Side-chain changes in a nanobody against a Streptosporangiaceae ATP-binding protein

The target is an ATP-binding protein from Streptosporangiaceae, or possibly one domain of it: MEIKIGVQSVHRELVVETDLSAEEIEEELRKALASEKGVFSLTDTKGRRVVVPVDSLGFVEIGEDESRPVGFGGTL

The starting binder is a nanobody of 122 residues: QVQLVESGGALVQPGGSLRLSCAASGFGFRTFDNRWYRQAPGKEREWVAGIVGESGDTSYEDSVEGRFTISRDDARNTVYLQMNSLKPEDTAVYYCTKLVRYLGTRAFELYWGQGTQVTVSS

Folding the sequences together gives this model.
Amino acid sequence: MEIKIGVQSVHRELVVETDLSAEEIEEELRKALASEKGVFSLTDTKGRRVVVPVDSLGFVEIGEDESRPVGFGGTL
Amino acid sequence: QVQLVESGGALVQPGGSLRLSCAASGFGFRTFDNRWYRQAPGKEREWVAGIVGESGDTSYEDSVEGRFTISRDDARNTVYLQMNSLKPEDTAVYYCTKLVRYLGTRAFELYWGQGTQVTVSS
């Protein structure tokens, strides 16, 4: 499964291949948001860890057919 | 499409109380999570509290636990931070965030408010 991660102040998205299901990714995101450190992390299919602080996230898109997020869409 | 507006920040004396509000506007989404962060001058932004969308489970940074309470009013799309026993160390700009999932998609977006100033000084 392919995941696209937008990071604040970074012009391009991170693209991550994972064996996790959509539900498992959602649970990892929930865990990150509940933690004091607030870190979203995944291990990709090549064993590489991808680590993003929650306060640096812009978006997380699961799958290639999902709408492309526009971020805040005119929100300052 | 989601906009967040914080309010309730003020100047208070040590030991005082404030209630911050974070009102959300927009449609076509389900709230996955809400959080409060704060940033004092010259310091990194830090997490303060969170509330999980469906379960309502709350969590707090150690230095505020027992003094701050996060809550929400789903009918008004508003999240609150009740701050009691305020200390000078609590002085910061407070930001709320909302992580949403748009209906009919697998896309999650994190939204930030513009912040509200809380100042605790004698």
């Amino acid at each position: 499964m392919e995941i696209k991660i937008g990071v604040q102040s970074v012009h391009r998205e991170l693209v991550v291949e994972t064996d996790l299901s959509a539900e498992e990714i959602e649970e990892e995101l929930r865990k990150a948001l509940a933690s004091e450190k607030g870190v979203f992390s995944l291990t990709d299919t090549k064993g590489r860890r991808v680590v993003v602080p929650v306060d640096s996230l812009g978006f997380v898109e699961i799958g290639e057919d999902e709408s492309r997020p526009v971020g805040f869409g005119g929100t300052l | 499409q989601v906009q967040l507006v914080e309010s309730g920040g003020a100047l208070v004396q040590p030991g005082g109380s404030l209630r911050l509000s974070c009102a959300a506007s927009g449609f076509g989404f389900r709230t996955f999570d809400n959080r409060w962060y704060r940033q004092a001058p010259g310091k990194e932004r830090e997490w303060v509290a969170g509330i999980v969308g469906e379960s309502g489970d709350t969590s707090y940074e150690d230095s505020v636990e027992g003094r701050f309470t996060i809550s929400r009013d789903d009918a008004r799309n508003t999240v609150y931070l009740q701050m009691n026993s305020l200390k000078p160390e609590d002085t910061a700009v407070y930001y709320c965030t909302k992580l949403v999932r748009y209906l009919g998609t697998r896309a999650f977006e994190l939204y930030w408010g513009q912040g509200t100033q809380v100042t605790v000084s004698s």

The site combines a helical face of the target, including E26, L29, R30 and L33, with a strand running from G58 to I62. The binder's CDR1 and CDR2 loops meet the helix, CDR3 pairs with the strand through backbone hydrogen bonds, and the framework lies near target E36 and D55. Numbering is sequential along each chain.

All structures and outcomes here are computed, and none has been confirmed by experiment. Each variant is made from, and compared with, the best design so far, called the baseline.

1. Problem: Would the A107L variant be expected to bind better or worse than the baseline? Solution: Far better, and it becomes the baseline. In CDR3, alanine only grazes target V60 and E61, whereas leucine rests against target F59 and E61, probably covering more of the strand. The pose also shifts: binder R106 gains a salt bridge to target E64, and binder F32 leaves target E26.

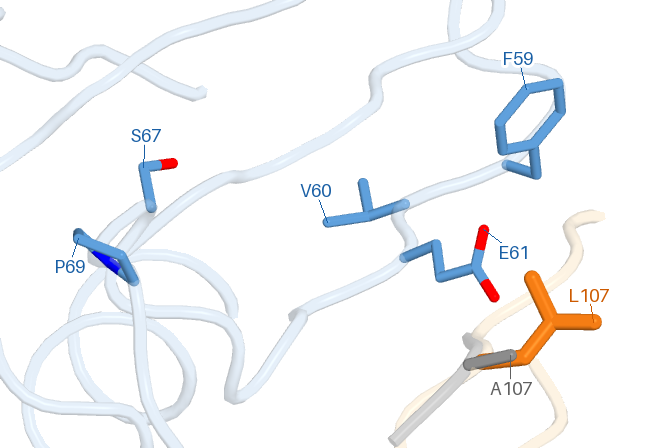
A107L beside target F59, V60 and E61, with the old side chain gray, the new one orange and target residues blue. The close-ups each come from a single predicted structure, whose polar contacts are dashed; the text goes by what most predictions agree on, which may be fewer bonds.

2. Problem: After R106E, how well is this binder predicted to bind? Solution: Less well than before, so the baseline stays. This CDR3 arginine touches target A22, I62 and E64. Glutamate keeps the packing and backbone hydrogen bond with I62, but loses A22 and the salt bridge to E64. It also brings a negative charge near target E26, which probably repels it.

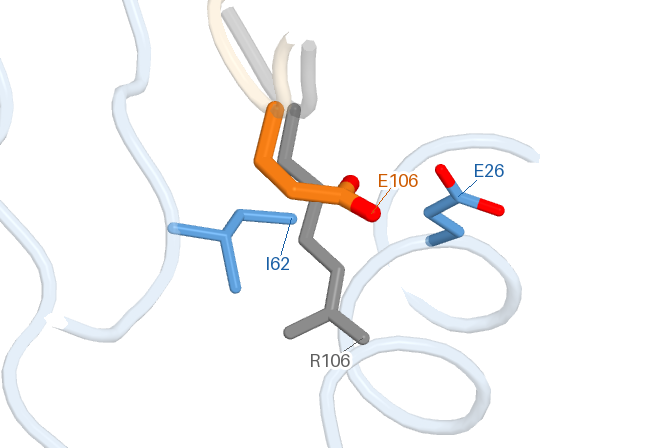
R106E with target E26 and I62, the old binder laid onto the new pose.

3. Problem: In what direction, if any, would R106Y move predicted binding? Solution: Downward, and the change is dropped. Tyrosine preserves the contacts with target A22 and I62 but cannot form a salt bridge to target E64. That loss seems to outweigh two gains elsewhere, binder F32 touching target E26 and binder E54 pairing with target R30.

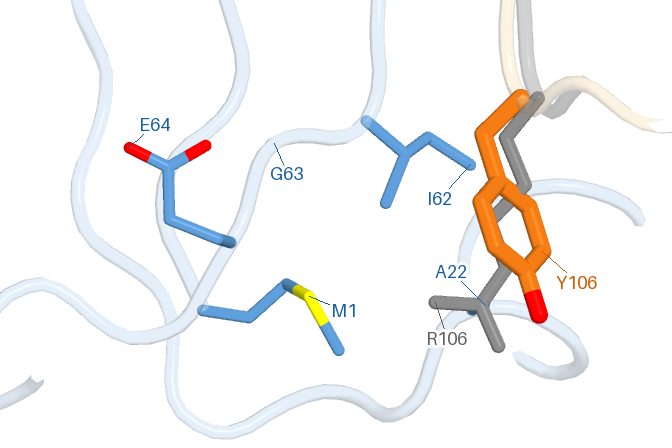
R106Y among target A22, I62 and E64.

4. Problem: Is the R106L variant predicted to be worse at binding than the baseline? Solution: Yes, worse, so arginine stays. Leucine holds on to target I62 but gives up target A22 and E64, while binder F32 regains target E26. A hydrophobic chain apparently cannot replace arginine's reach and charge.

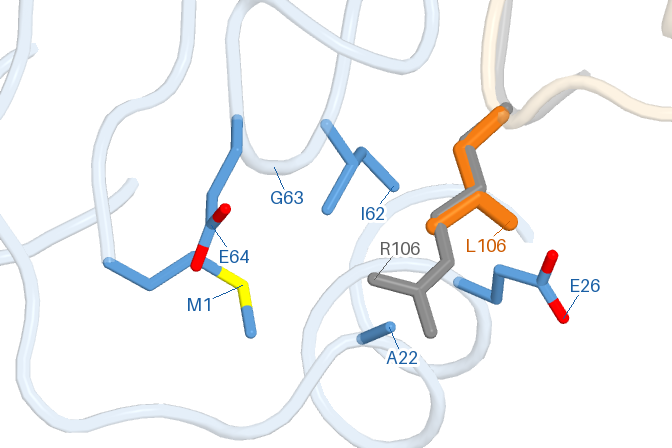
R106L near target A22, E26, I62 and E64.

5. Problem: Does R106N disrupt the binder's modelled association with the target? Solution: Yes, it weakens it, and the baseline stands. Asparagine also keeps target I62 while losing target A22 and E64, and binder F32 trades target L29 for E26. The backbone bond survives each of these replacements, which suggests that arginine's advantage lies in its side chain.

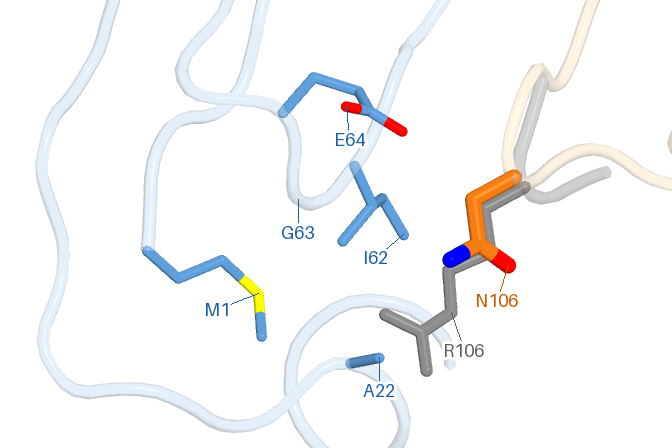
R106N beside target A22, I62 and E64.

6. Problem: Would the F108E variant be expected to bind better or worse than the baseline? Solution: Far worse, so phenylalanine stays. This CDR3 ring lies against target E26 and L29, and its backbone bonds to target V60. The variant cannot be placed reliably, so its contacts are unknown. Putting a negative charge beside a leucine and another glutamate is a plausible cause.

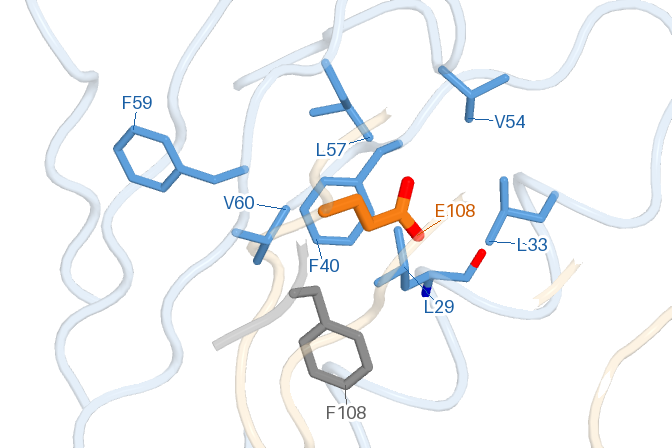
F108E laid onto the earlier design's pose, with target L29, L33, F59 and V60.

7. Problem: After D33Y, how well is this binder predicted to bind? Solution: Better than before, and the change joins the baseline. In CDR1, aspartate touches only target L33. Tyrosine covers target L33 and A34 and hydrogen-bonds to the L33 backbone, so broader contact with the helix probably helps. The gain comes even though binder L99 leaves target L33 and binder R106 loses its salt bridge to target E64.

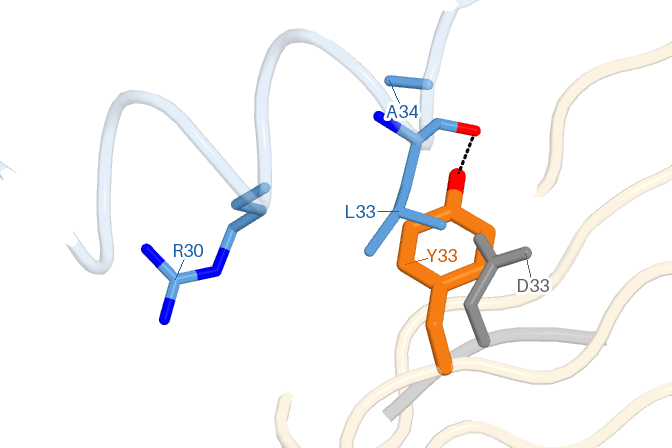
D33Y against target R30, L33 and A34.

8. Problem: In what direction, if any, would R35Y move predicted binding? Solution: Sharply downward, so arginine stays. This CDR1 residue hydrogen-bonds to the backbone of target L33 and S35. Tyrosine lies against target L33 and A34 but makes neither bond, and binder F32 loses target L29, R30 and L33. New hydrogen bonds from binder Y33 to target E26 and from binder Y37 to target L33 apparently do not compensate.

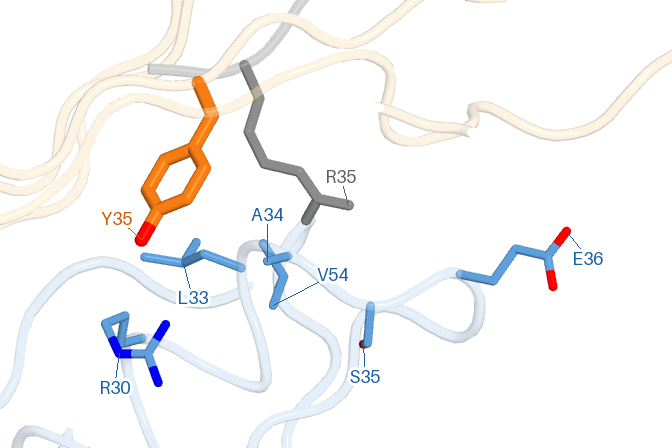
R35Y beside target L33, A34, S35 and E36.

9. Problem: Is the V52D variant predicted to be worse at binding than the baseline? Solution: No, it is better, and it becomes the baseline. In CDR2, valine simply rests against target R30. Aspartate keeps that contact and adds a salt bridge, and binder E54 pairs with the same arginine. Polar surroundings probably suit this charged residue. Meanwhile, binder Y33 loses its hydrogen bond to target L33.

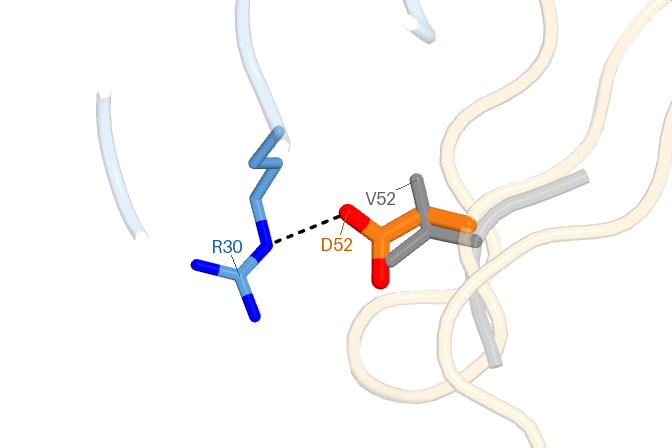
V52D next to target R30.

10. Problem: Does Y33F disrupt the binder's modelled association with the target? Solution: No, association is about the same, and the baseline keeps tyrosine. Both rings cover target L33 and A34. The useful feature here therefore seems to be the aromatic ring, with the hydroxyl adding little.

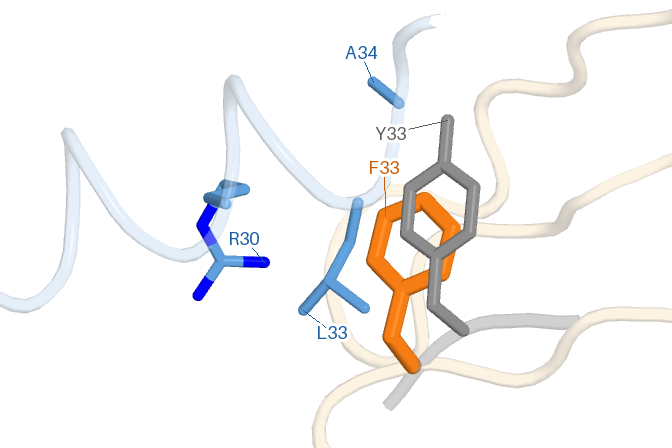
Y33F against target R30, L33 and A34.

11. Problem: Would the L110I variant be expected to bind better or worse than the baseline? Solution: Worse, so leucine stays. This CDR3 residue touches target D55 and L57. Isoleucine keeps the backbone bond to target G58 but packs against that glycine instead. Binder R45 and W112 lose target D55 as binder R35 and Y37 take it up, and binder R106 leaves target A22. Branching closer to the backbone may spoil the fit.

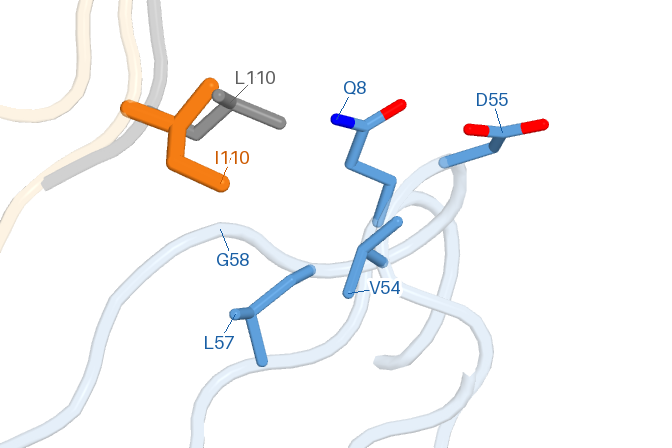
L110I among target D55, L57 and G58.

12. Problem: After L110W, how well is this binder predicted to bind? Solution: Less well than before, and the change is dropped. Tryptophan touches target L57 and G58 and keeps the backbone bond. As with isoleucine, contact with target D55 disappears, along with the salt bridge from binder R45 to that residue. Leucine's shape seems to matter beyond its hydrophobicity.

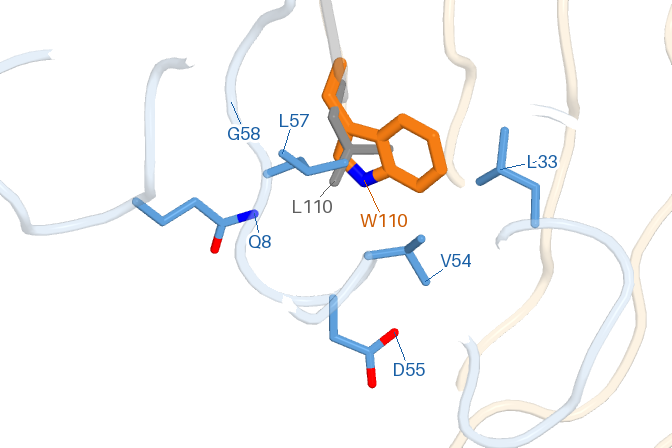
L110W near target L33, D55, L57 and G58.

13. Problem: In what direction, if any, would D52N move predicted binding? Solution: It stays about level, and aspartate is retained. Asparagine loses the salt bridge and only brushes target R30, so the contacts do not explain the tie. Being small and polar may count for more here than carrying a charge.

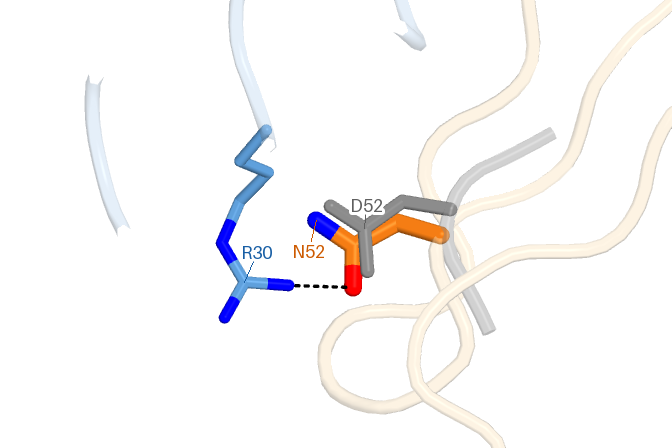
D52N next to target R30.

14. Problem: Is the R101N variant predicted to be worse at binding than the baseline? Solution: No, they are comparable, and the baseline stands. This CDR3 arginine forms a salt bridge with target E26, whereas asparagine makes no lasting contact. The binder's own R30 now pairs with target E26, which may compensate, although it also comes near the like charge of target R30.

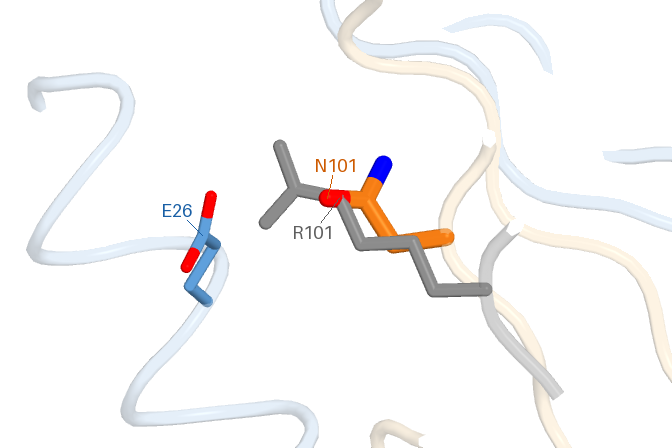
R101N beside target E26.

15. Problem: Does L107R disrupt the binder's modelled association with the target? Solution: No, association is essentially unaffected, and leucine stays. Arginine still lies against target F59 and replaces packing against target E61 with a salt bridge. Both residues reach F59 where alanine does not, which suggests that reach is what this position needs.

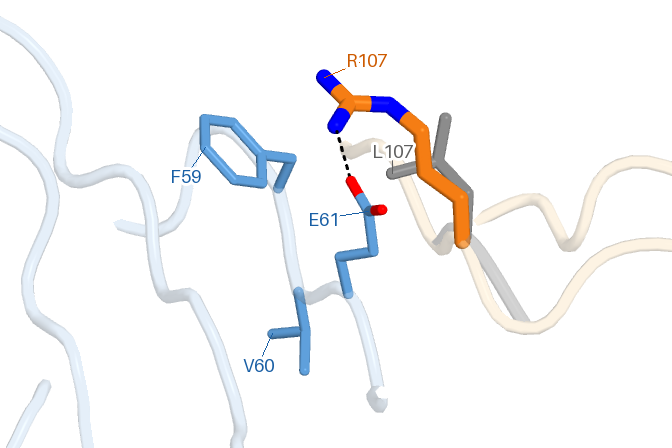
L107R along target F59, V60 and E61.

16. Problem: Would the D52I variant be expected to bind better or worse than the baseline? Solution: Far worse, so aspartate stays. Isoleucine touches target R30 without a salt bridge, and binder R45 and L110 lose target D55, although binder F32, Y33 and Y37 gain contacts. Since asparagine is tolerated, lost charge alone is an unlikely cause. Like valine, isoleucine probably suffers from placing a branched hydrophobic group beside the target's arginine.

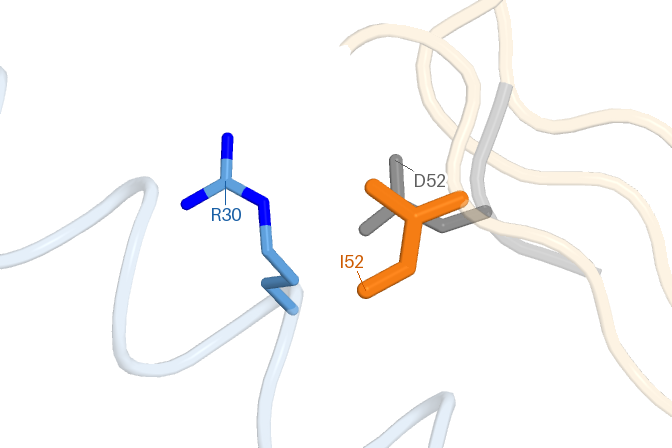
D52I next to target R30.

The best design carries D33Y, V52D and A107L and is predicted to bind far better than the start, with a confidently modelled interface: QVQLVESGGALVQPGGSLRLSCAASGFGFRTFYNRWYRQAPGKEREWVAGIDGESGDTSYEDSVEGRFTISRDDARNTVYLQMNSLKPEDTAVYYCTKLVRYLGTRLFELYWGQGTQVTVSS

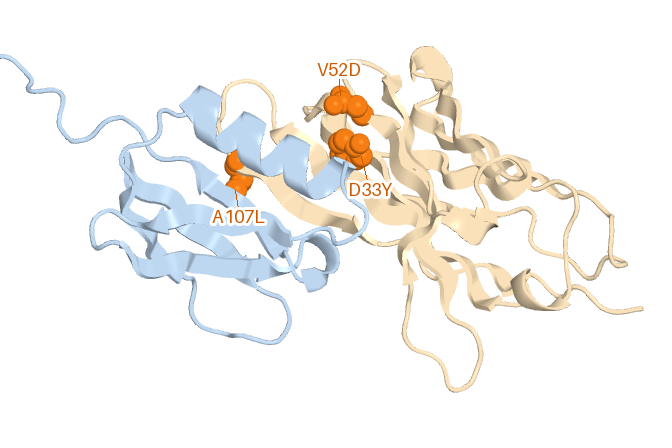
The final complex, with the target pale blue, the binder pale orange and the side chains changed by D33Y, V52D and A107L as orange spheres.

Along the target's strand, the predictions favor a CDR3 that pairs backbone to backbone through binder positions 106, 108 and 110. They prefer arginine at 106, although its salt bridge to target E64 does not persist, along with phenylalanine at 108 and leucine at 110. Binder position 107 does well with a side chain long enough to reach target F59, either leucine or arginine.

Along the helix, they favor an aromatic ring at binder position 33 over target L33 and A34, arginine at binder position 35 to bond with the target backbone, and a small polar residue at binder position 52 beside target R30. The salt bridge from binder R101 appears replaceable.

The binder changes most worth avoiding, by predicted loss, are glutamate at 108, tyrosine at 35 and isoleucine at 52. Smaller but clear losses follow from an acidic or neutral residue at 106 and from isoleucine or tryptophan at 110.